# Side-chain choices in a minibinder for LolB

The target is the outer-membrane lipoprotein LolB from Burkholderiales.

Target sequence: MQRALCVKVARRSTVIFFATLFIAGCANNTRVTAPKDQGLAVAQVWAGRLSLQVQGTPDGVAPQSFSASFELSGQPERGVLTLISPLGNVLGVLKWVPGEAVLDSGDGKLQRFSSVESFLTQSTGAAVPMTALFGWLQGDDTPVPGWTADLTKLREGRISARRDQPSPQASLRVVLDQ

Starting minibinder sequence: QEEEDASEFLRSPKFLRAARRQFRGNPVLLRRFLEFYGVDPALAEAVPDGDEYDESAEKGAAAFFFLFLLNLPPAPQ

The predicted pose of the binder on its target:
């Protein structure tokens, strides 16, 4: 309960955005189950910064990293992820529903994933499926093979997760806005 | 708005050049990245070098790279 409140407070600046997404939110009414879960305003909306680092390989290639601001909303089976460069430009908007995902990278064309939903929501092994990301953001240490999540600083808006298997090692850090 | 299949975009020269640029210095990671999306890594080697920057292709490569890092396949078992 405390965790949902902290997340909700951290998401107030994005609540307006969430309201438009909530048109399909009948499922969210059932999910939150508080009959007055803040009038559908209990948006599962997160914004912050993320960094993802992948170690180099034994044959000497350099480590790789990815950093971006993000906005994530919805549920594991239906949601929207916006990635934003450090300069403020939108890198892409990924929207998914059961059976379909679409990426918009800003060229006026939408890239449709004709059978990609499984790698977004049900990928196996070292993948971090969307159910785990949503769980970790809510303070649930959802198990993902090969990954270890550290949620001990989530109240401070921080999540760390590290993949030790398979190679190469990877780490994900998230710092939520307020 | 026009839709296209992601597999066509992922095999386009503009995307492959952006991926080669983004993965400069890490050919193993580039290969694994392309194979994850079902793209033959030889296509990336065959694309002529070019200096042309395509903003949408670079953004796409970054977004697909993030999704790849998030969803790396498991070890078999």
């Amino acid at each position: 309960m405390q965790r949902a409140l902290c997340v909700k407070v951290a998401r107030r600046s994005t609540v307006i955005f969430f309201a438009t997404l909530f048109i399909a939110g009948c499922a969210n009414n059932t999910r939150v189950t508080a009959p007055k879960d803040q009038g559908l305003a209990v948006a599962q909306v997160w914004a912050g910064r993320l960094s993802l680092q992948v170690q180099g390989t034994p044959d000497g290639v350099a480590p790789q990293s990815f950093s971006a601001s993000f906005e994530l909303s919805g549920q594991p089976e239906r949601g929207v992820l916006t990635l934003i460069s450090p300069l403020g430009n939108v890198l892409g908007v990924l929207k998914w529903v059961p059976g379909e995902a679409v990426l918009d990278s800003g060229d006026g064309k939408l890239q449709r994933f004709s059978s990609v939903e499984s790698f977004l929501t049900q990928s196996t092994g070292a993948a971090v499926p969307m159910t785990a990301l949503f769980g970790w953001l809510q303070g649930d240490d959802t198990p993902v093979p090969g990954w270890t999540a550290d949620l001990t600083k989530l109240r401070e808006g921080r999540i760390s997760a590290r993949r030790d298997q398979p190679s190469p090692q990877a780490s994900l850090r998230v710092v939520l806005d307020q | 708005q026009e839709e296209e299949d992601a597999s066509e975009f992922l095999r386009s020269p503009k995307f492959l050049r952006a991926a080669r640029r983004q993965f400069r210095g890490n050919p193993v990671l580039l290969r694994r990245f392309l194979e994850f999306y079902g793209v033959d890594p030889a296509l990336a080697e065959a694309v002529p070098d070019g200096d042309e920057y395509d903003e949408s292709a670079e953004k796409g490569a970054a977004a697909f790279f993030f999704l790849f890092l998030l969803n790396l396949p498991p070890a078999p078992q």

All structures and binding outcomes described here are computed predictions, not measurements.

## Trial 1: L70E

Q: What happens when binder L70 becomes glutamate?

A: The modelled interaction gets far weaker, and the start remains the running best. Leucine, in helix 5, lightly brushes target L52, A126, A127, V128 and M130. The variant cannot be placed reliably, probably because this nonpolar patch offers little to compensate for burying a charge.

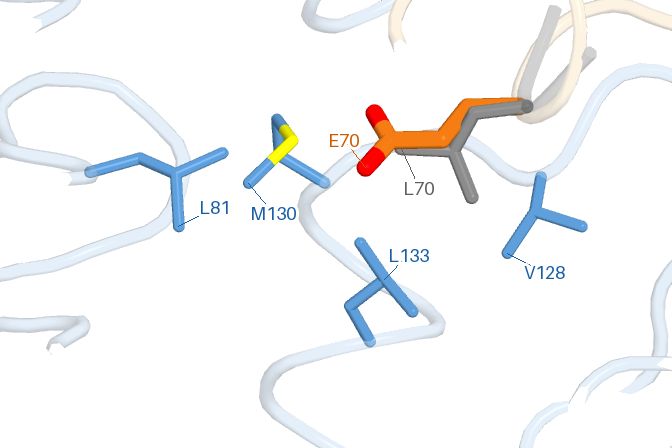
L70E is overlaid on the earlier pose near target V128 and M130, with the old side chain gray, the new one orange and target residues blue. Dashes in these pictures mark polar contacts in a single prediction; a bond that most other predictions lack is treated as absent in the text.

## Trial 2: F9L

Q: How does leucine compare with phenylalanine at binder position 9, in helix 1?

A: F9L is expected to be a weaker binder and is dropped. The ring rests against target Q111, whereas the leucine variant has no dependable bound arrangement. A broad, flat face may suit that glutamine better.

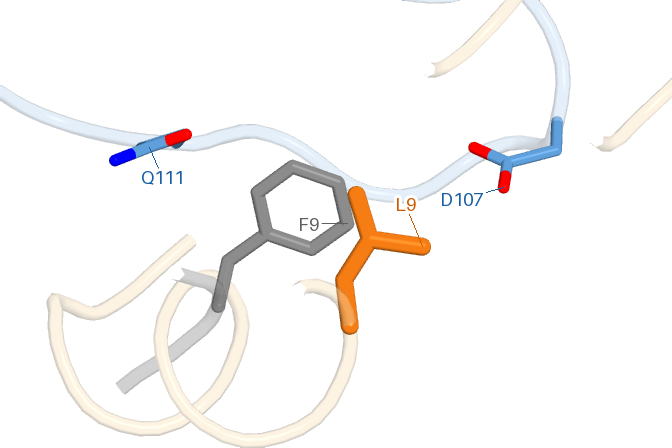
F9L is shown with target D107 and Q111.

## Trial 3: G60K+A63V

Q: What follows from enlarging two small residues in the binder's helix 5?

A: The modelled interaction gets far stronger, making G60K+A63V the running best. Glycine only grazes target S105. Lysine lies against target L103, S105 and Q111, forms a salt bridge with D107 and hydrogen-bonds to the K109 backbone. Valine keeps alanine's contact with target L103 and adds L83 and L91. Charge pairing and fuller nonpolar packing could both help, but neither mutation is tested alone.

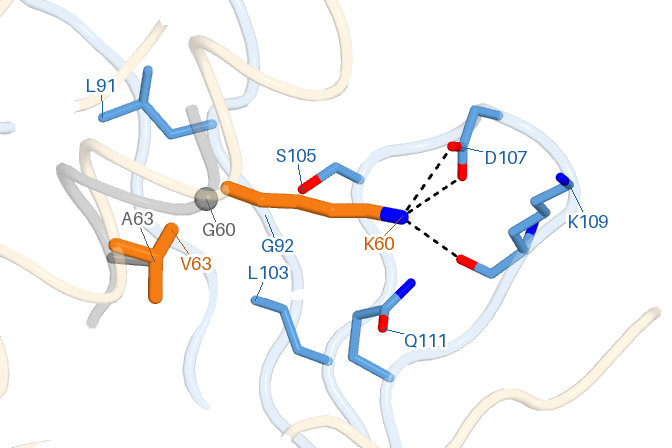
G60K+A63V is shown with target L91, L103, S105, D107, K109 and Q111.

## Trial 4: F66Y+L67I

Q: How does the binder fare with an added hydroxyl at 66 and different branching at 67?

A: This pair is expected to be a weaker binder and is set aside. Tyrosine meets target L50, L52, F66 and L83, as phenylalanine does. Isoleucine keeps target F119 and adds L120. A hydroxyl among hydrocarbons may be costly, or beta-branching may strain the helix; the two effects cannot be separated.

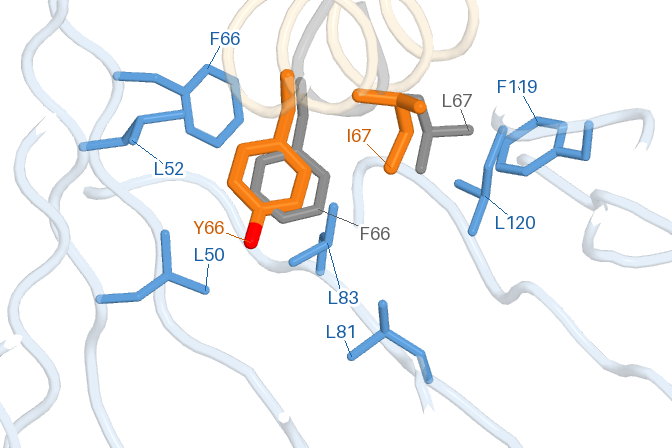
F66Y+L67I appears among target L50, L52, F66, L83, F119 and L120.

## Trial 5: F64L

Q: What does trading the binder's F64 ring for leucine do?

A: The modelled interaction gets stronger, and F64L joins the running best. Both side chains touch target L103 and F113, while binder F36 gains contact with target F119. The smaller residue may let the surfaces settle together more easily.

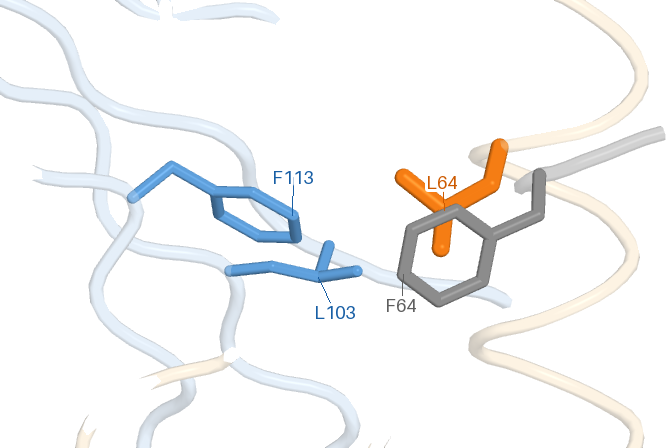
F64L is shown beside target L103 and F113.

## Trial 6: S56E

Q: What if binder S56, in helix 5, becomes glutamate?

A: Predicted binding is about the same, so serine stays. Its hydrogen bond to target D107 gives way to one with S105, and the new negative charge sits near D107. The new bond may offset that repulsion.

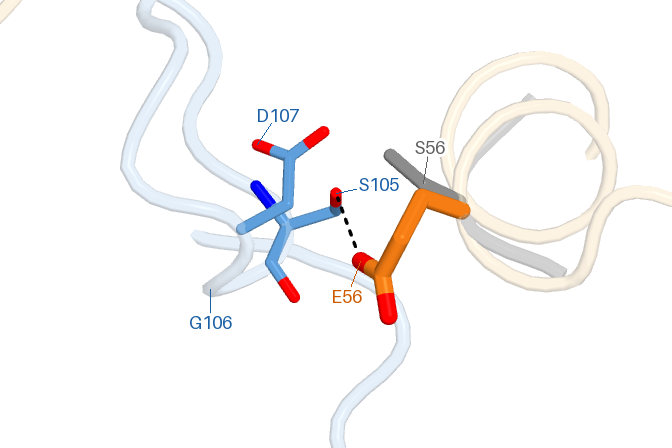
S56E is shown with target S105, G106 and D107.

## Trial 7: L67K

Q: How does lysine fare at binder position 67?

A: L67K is expected to be a far weaker binder and is discarded. Leucine nestles against target L94 and F119, but no reliable complex emerges with lysine. The likely cause is the cost of stripping water from a charge in such an oily site.

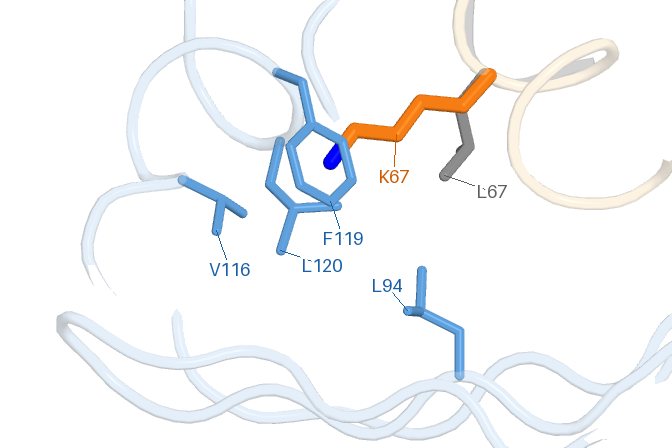
L67K is overlaid on the earlier pose near target L94, V116, F119 and L120.

## Trial 8: E3A

Q: What comes of trimming E3, in the binder's N-terminal strand, to alanine?

A: The modelled interaction hardly changes, and E3 is retained. In this comparison glutamate touches target L110 and forms a salt bridge with R112. Alanine touches target V102 and L110 and bonds to R112 through its backbone, suggesting that the salt bridge is dispensable.

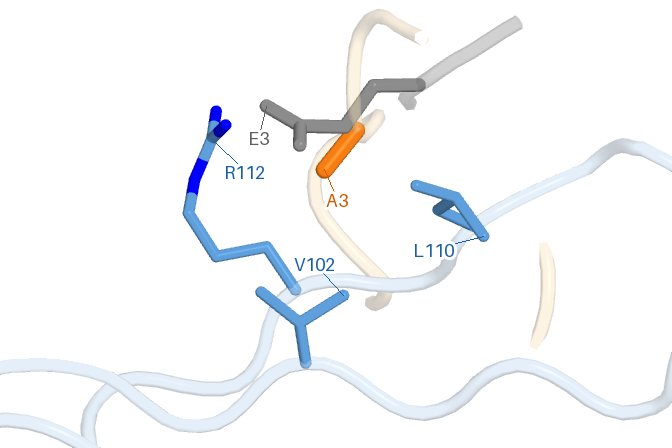
E3A appears with target V102, L110 and R112.

## Trial 9: F65R

Q: What is the effect of arginine in place of binder F65?

A: F65R is expected to be a stronger binder and becomes the running best. Phenylalanine leans on target Q64 and F66, while arginine hydrogen-bonds to target Q64 and the S65 backbone. This partly polar stretch may be a poor setting for a large hydrophobic ring.

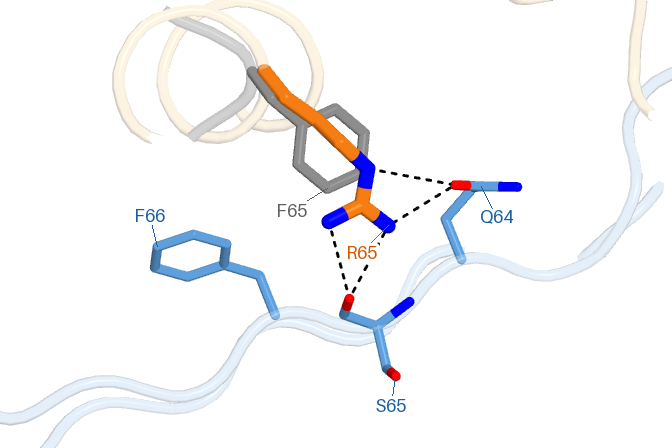
F65R is shown with target Q64, S65 and F66.

## Trial 10: L70Y

Q: How does tyrosine compare with binder L70?

A: Expected binding stays about level, and leucine is kept. Leucine now contacts target L52, P129 and M130, with its backbone bonded to R163. Tyrosine instead lies along target A127, V128 and M130 and hydrogen-bonds to the V128 backbone, apparently an even exchange.

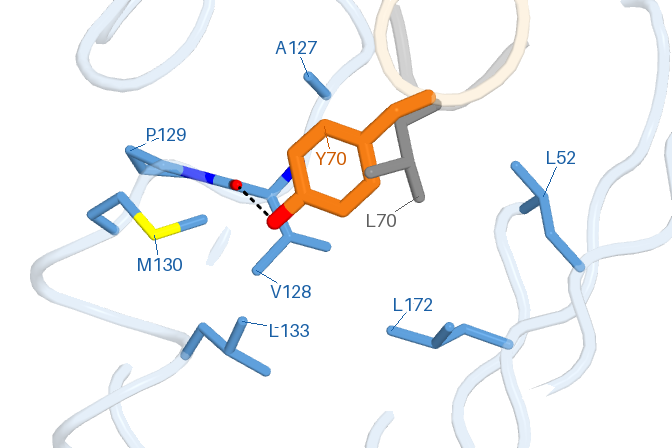
L70Y appears among target L52, A127, V128, P129 and M130.

## Trial 11: L70F

Q: And what does phenylalanine do at binder position 70?

A: The modelled interaction is essentially unchanged, so the running best stands. The ring keeps leucine's packing partners and reaches target W147 and L172, although the backbone bond to R163 is absent. The site seems to accept various bulky, uncharged residues.

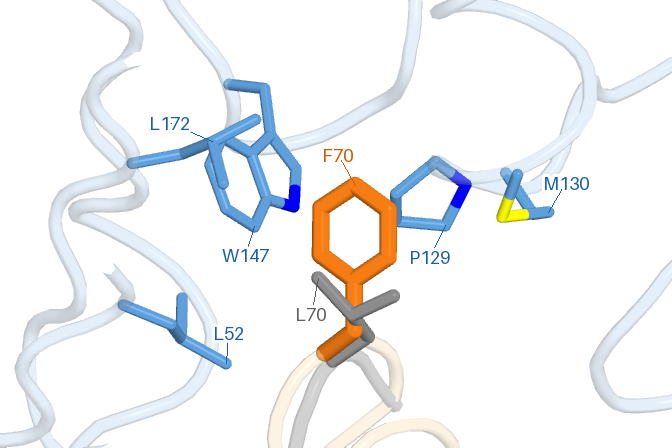
L70F is shown with target L52, P129, M130, W147 and L172.

## Trial 12: E4P+L29P

Q: What happens with prolines in the binder's strand and helix 3?

A: The modelled interaction gets weaker, and neither is kept. Binder E4 pairs its backbone with target L110 and R112 and hydrogen-bonds to Q111, while binder L29 rests on target V61 and Q64. Both prolines make only glancing contact. Proline lacks a backbone NH and can disrupt strands and helices alike, so either mutation could be responsible.

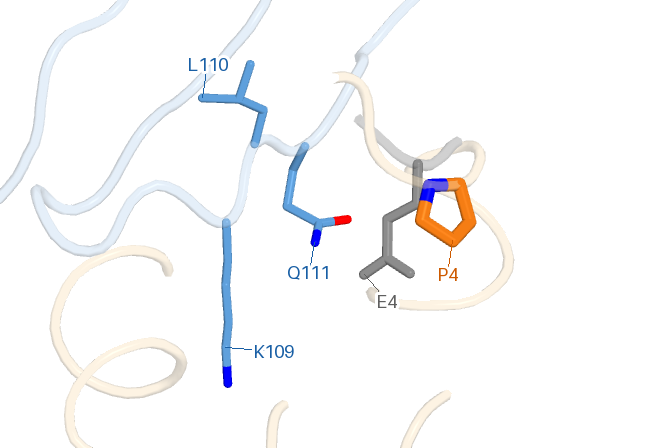
E4P is shown with target K109, L110 and Q111.

## Trial 13: R65A

Q: What does shortening binder R65 to alanine do?

A: R65A is expected to bind about as well, and arginine stays. Alanine loses the hydrogen bonds to target Q64 and S65 and has no persistent partner. The predicted gain from F65R may therefore owe more to removing phenylalanine than to adding those bonds.

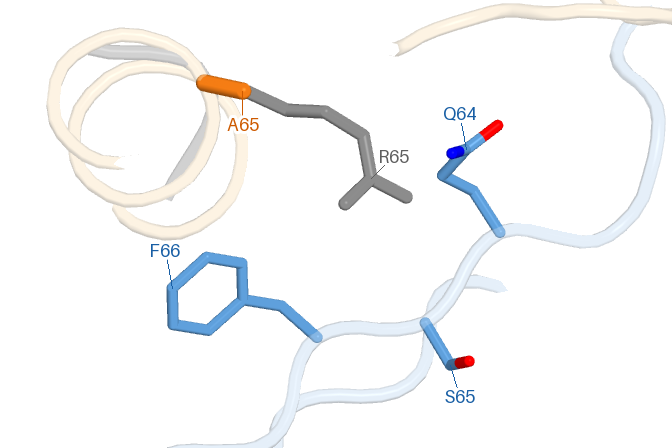
R65A appears beside target Q64, S65 and F66.

## Trial 14: S56D+L72F

Q: How does the binder respond to aspartate at 56 and phenylalanine at loop position 72?

A: Little changes in the modelled interaction, and the pair is not adopted. Like glutamate earlier, aspartate hydrogen-bonds to target S105 instead of D107 and brings like charges together. Phenylalanine preserves leucine's contact with target P168 and adds a bond from its backbone to R163. The effects may be small or may cancel.

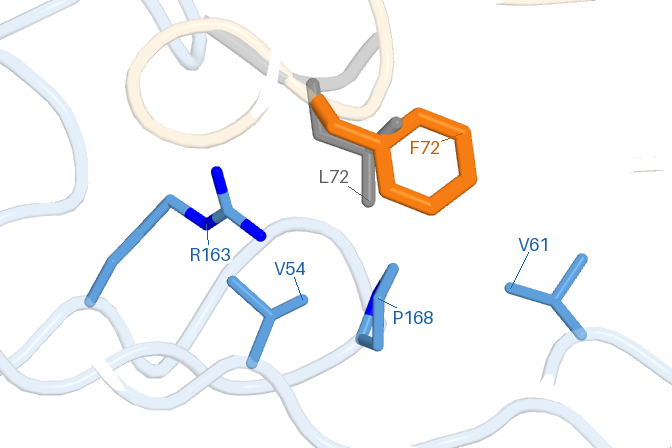
L72F is shown with target V54, V61, R163 and P168.

## Trial 15: A6K+F9Y

Q: What results from placing lysine and tyrosine in the binder's helix 1?

A: The variant is expected to be a weaker binder and is dropped. Position 6 still bonds to the target R112 backbone and touches F113, and position 9 still meets target Q111, so these contacts do not explain the decline. Losses elsewhere, including binder E4's hydrogen bond to target Q111, also occur in variants with no established penalty from them.

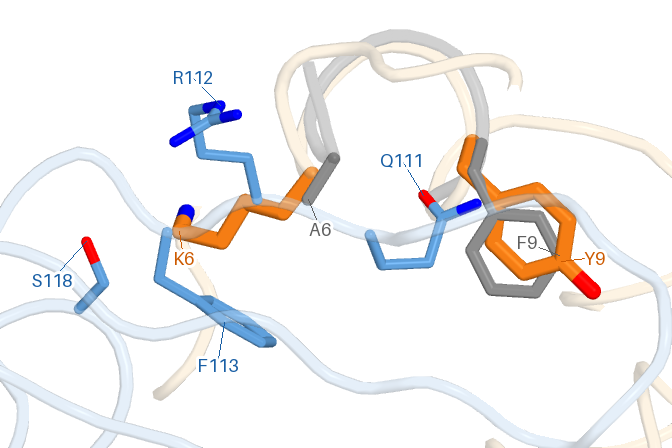
A6K+F9Y appears with target Q111, R112, F113 and S118.

## Trial 16: E4I

Q: What if isoleucine replaces binder E4?

A: The modelled interaction holds about steady, and glutamate remains. Isoleucine gives up target Q111 for packing against K109, while the backbone bonds to L110 and R112 persist. Strand pairing seems to matter more here than the side chain's hydrogen bond.

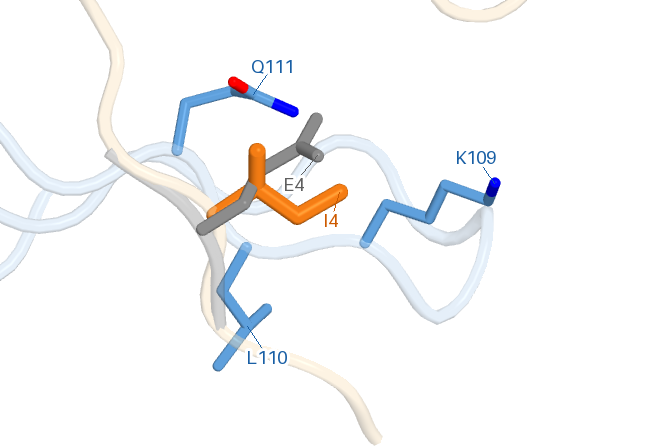
E4I is shown with target K109, L110 and Q111.

## Trial 17: E3Q+E4Y

Q: What does removing two negative charges from the binder's strand do?

A: Predicted binding is again similar, leaving the running best in place. Glutamine touches target L110 just as glutamate does. Tyrosine shifts from target Q111 to K109 and preserves the backbone pairing, so neither charge appears essential.

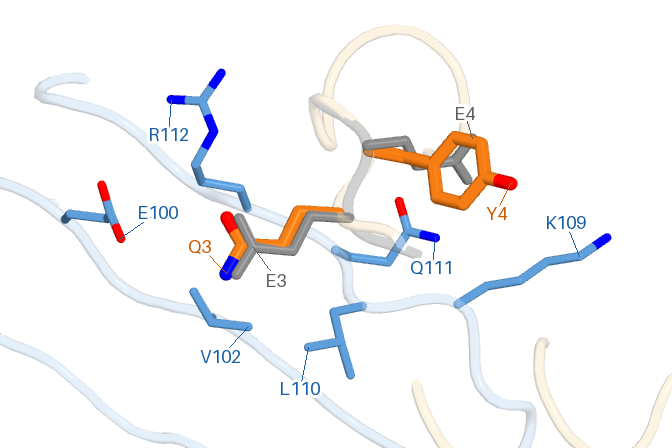
E3Q+E4Y appears with target E100, V102, K109, L110, Q111 and R112.

## Trial 18: L67F

Q: How does phenylalanine fare at binder position 67?

A: L67F is expected to be a comparable binder and is not carried forward. Leucine here contacts target F119, and the ring also reaches L81, L94 and L120. Meanwhile binder L64 loses target L103, so the extra bulk may simply redistribute the packing.

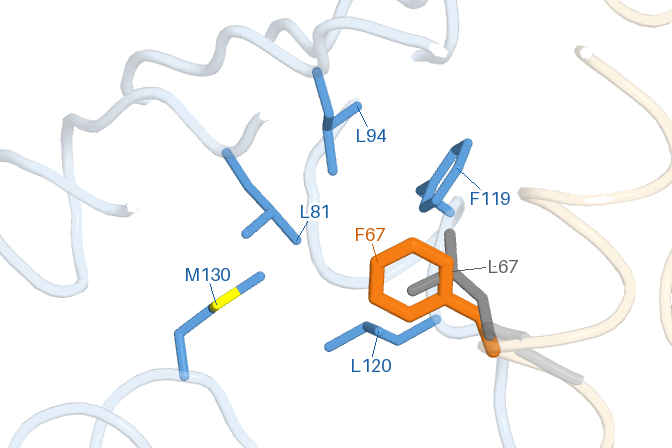
L67F is shown among target L81, L94, F119, L120 and M130.

## The final design: G60K+A63V+F64L+F65R

The overall best carries the mutations of trials 3, 5 and 9. It has a confidently predicted interface and is expected to be a far stronger binder than the start.

Final sequence: QEEEDASEFLRSPKFLRAARRQFRGNPVLLRRFLEFYGVDPALAEAVPDGDEYDESAEKKAAVLRFLFLLNLPPAPQ

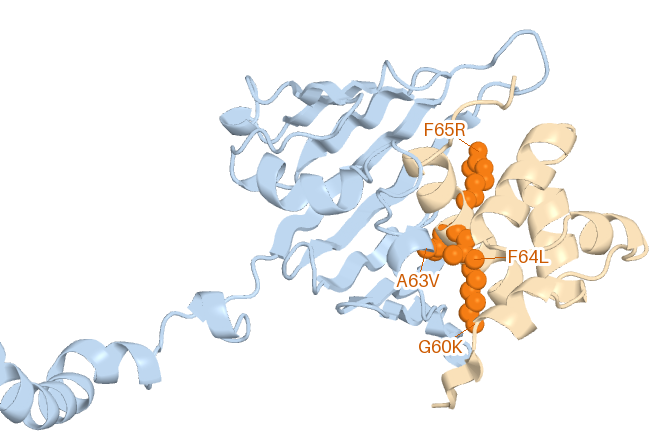
The whole final complex shows the target in pale blue and the binder in pale orange, with the side chains of G60K+A63V+F64L+F65R as orange spheres.

## What LolB wants from a binder

The predictions favor a helix with a nonpolar face, formed by binder positions 63, 64, 66, 67 and 70, laid against the target's leucines and phenylalanines. Leucine is preferred to phenylalanine at 64, while either serves at 67 and 70, and 70 also accepts tyrosine. Phenylalanine is the safer choice at 66, though its alternative is tested only in a pair. Lysine at 60, reaching target D107, together with valine at 63 gives the largest predicted gain. At 65, arginine or alanine is favored over phenylalanine.

The other anchor is the binder's N-terminal segment, where positions 2, 4 and 6 pair their backbones with the target around L110 and R112. Side chains at 3 and 4 can vary, as can position 56 in helix 5, while nearby position 9 favors phenylalanine over leucine.

Above all, the predictions argue against charges in the nonpolar face, as with L67K and L70E. They also disfavor the pairs E4P+L29P, F66Y+L67I and A6K+F9Y, and they show that a larger side chain touching more of the target need not make a stronger predicted binder.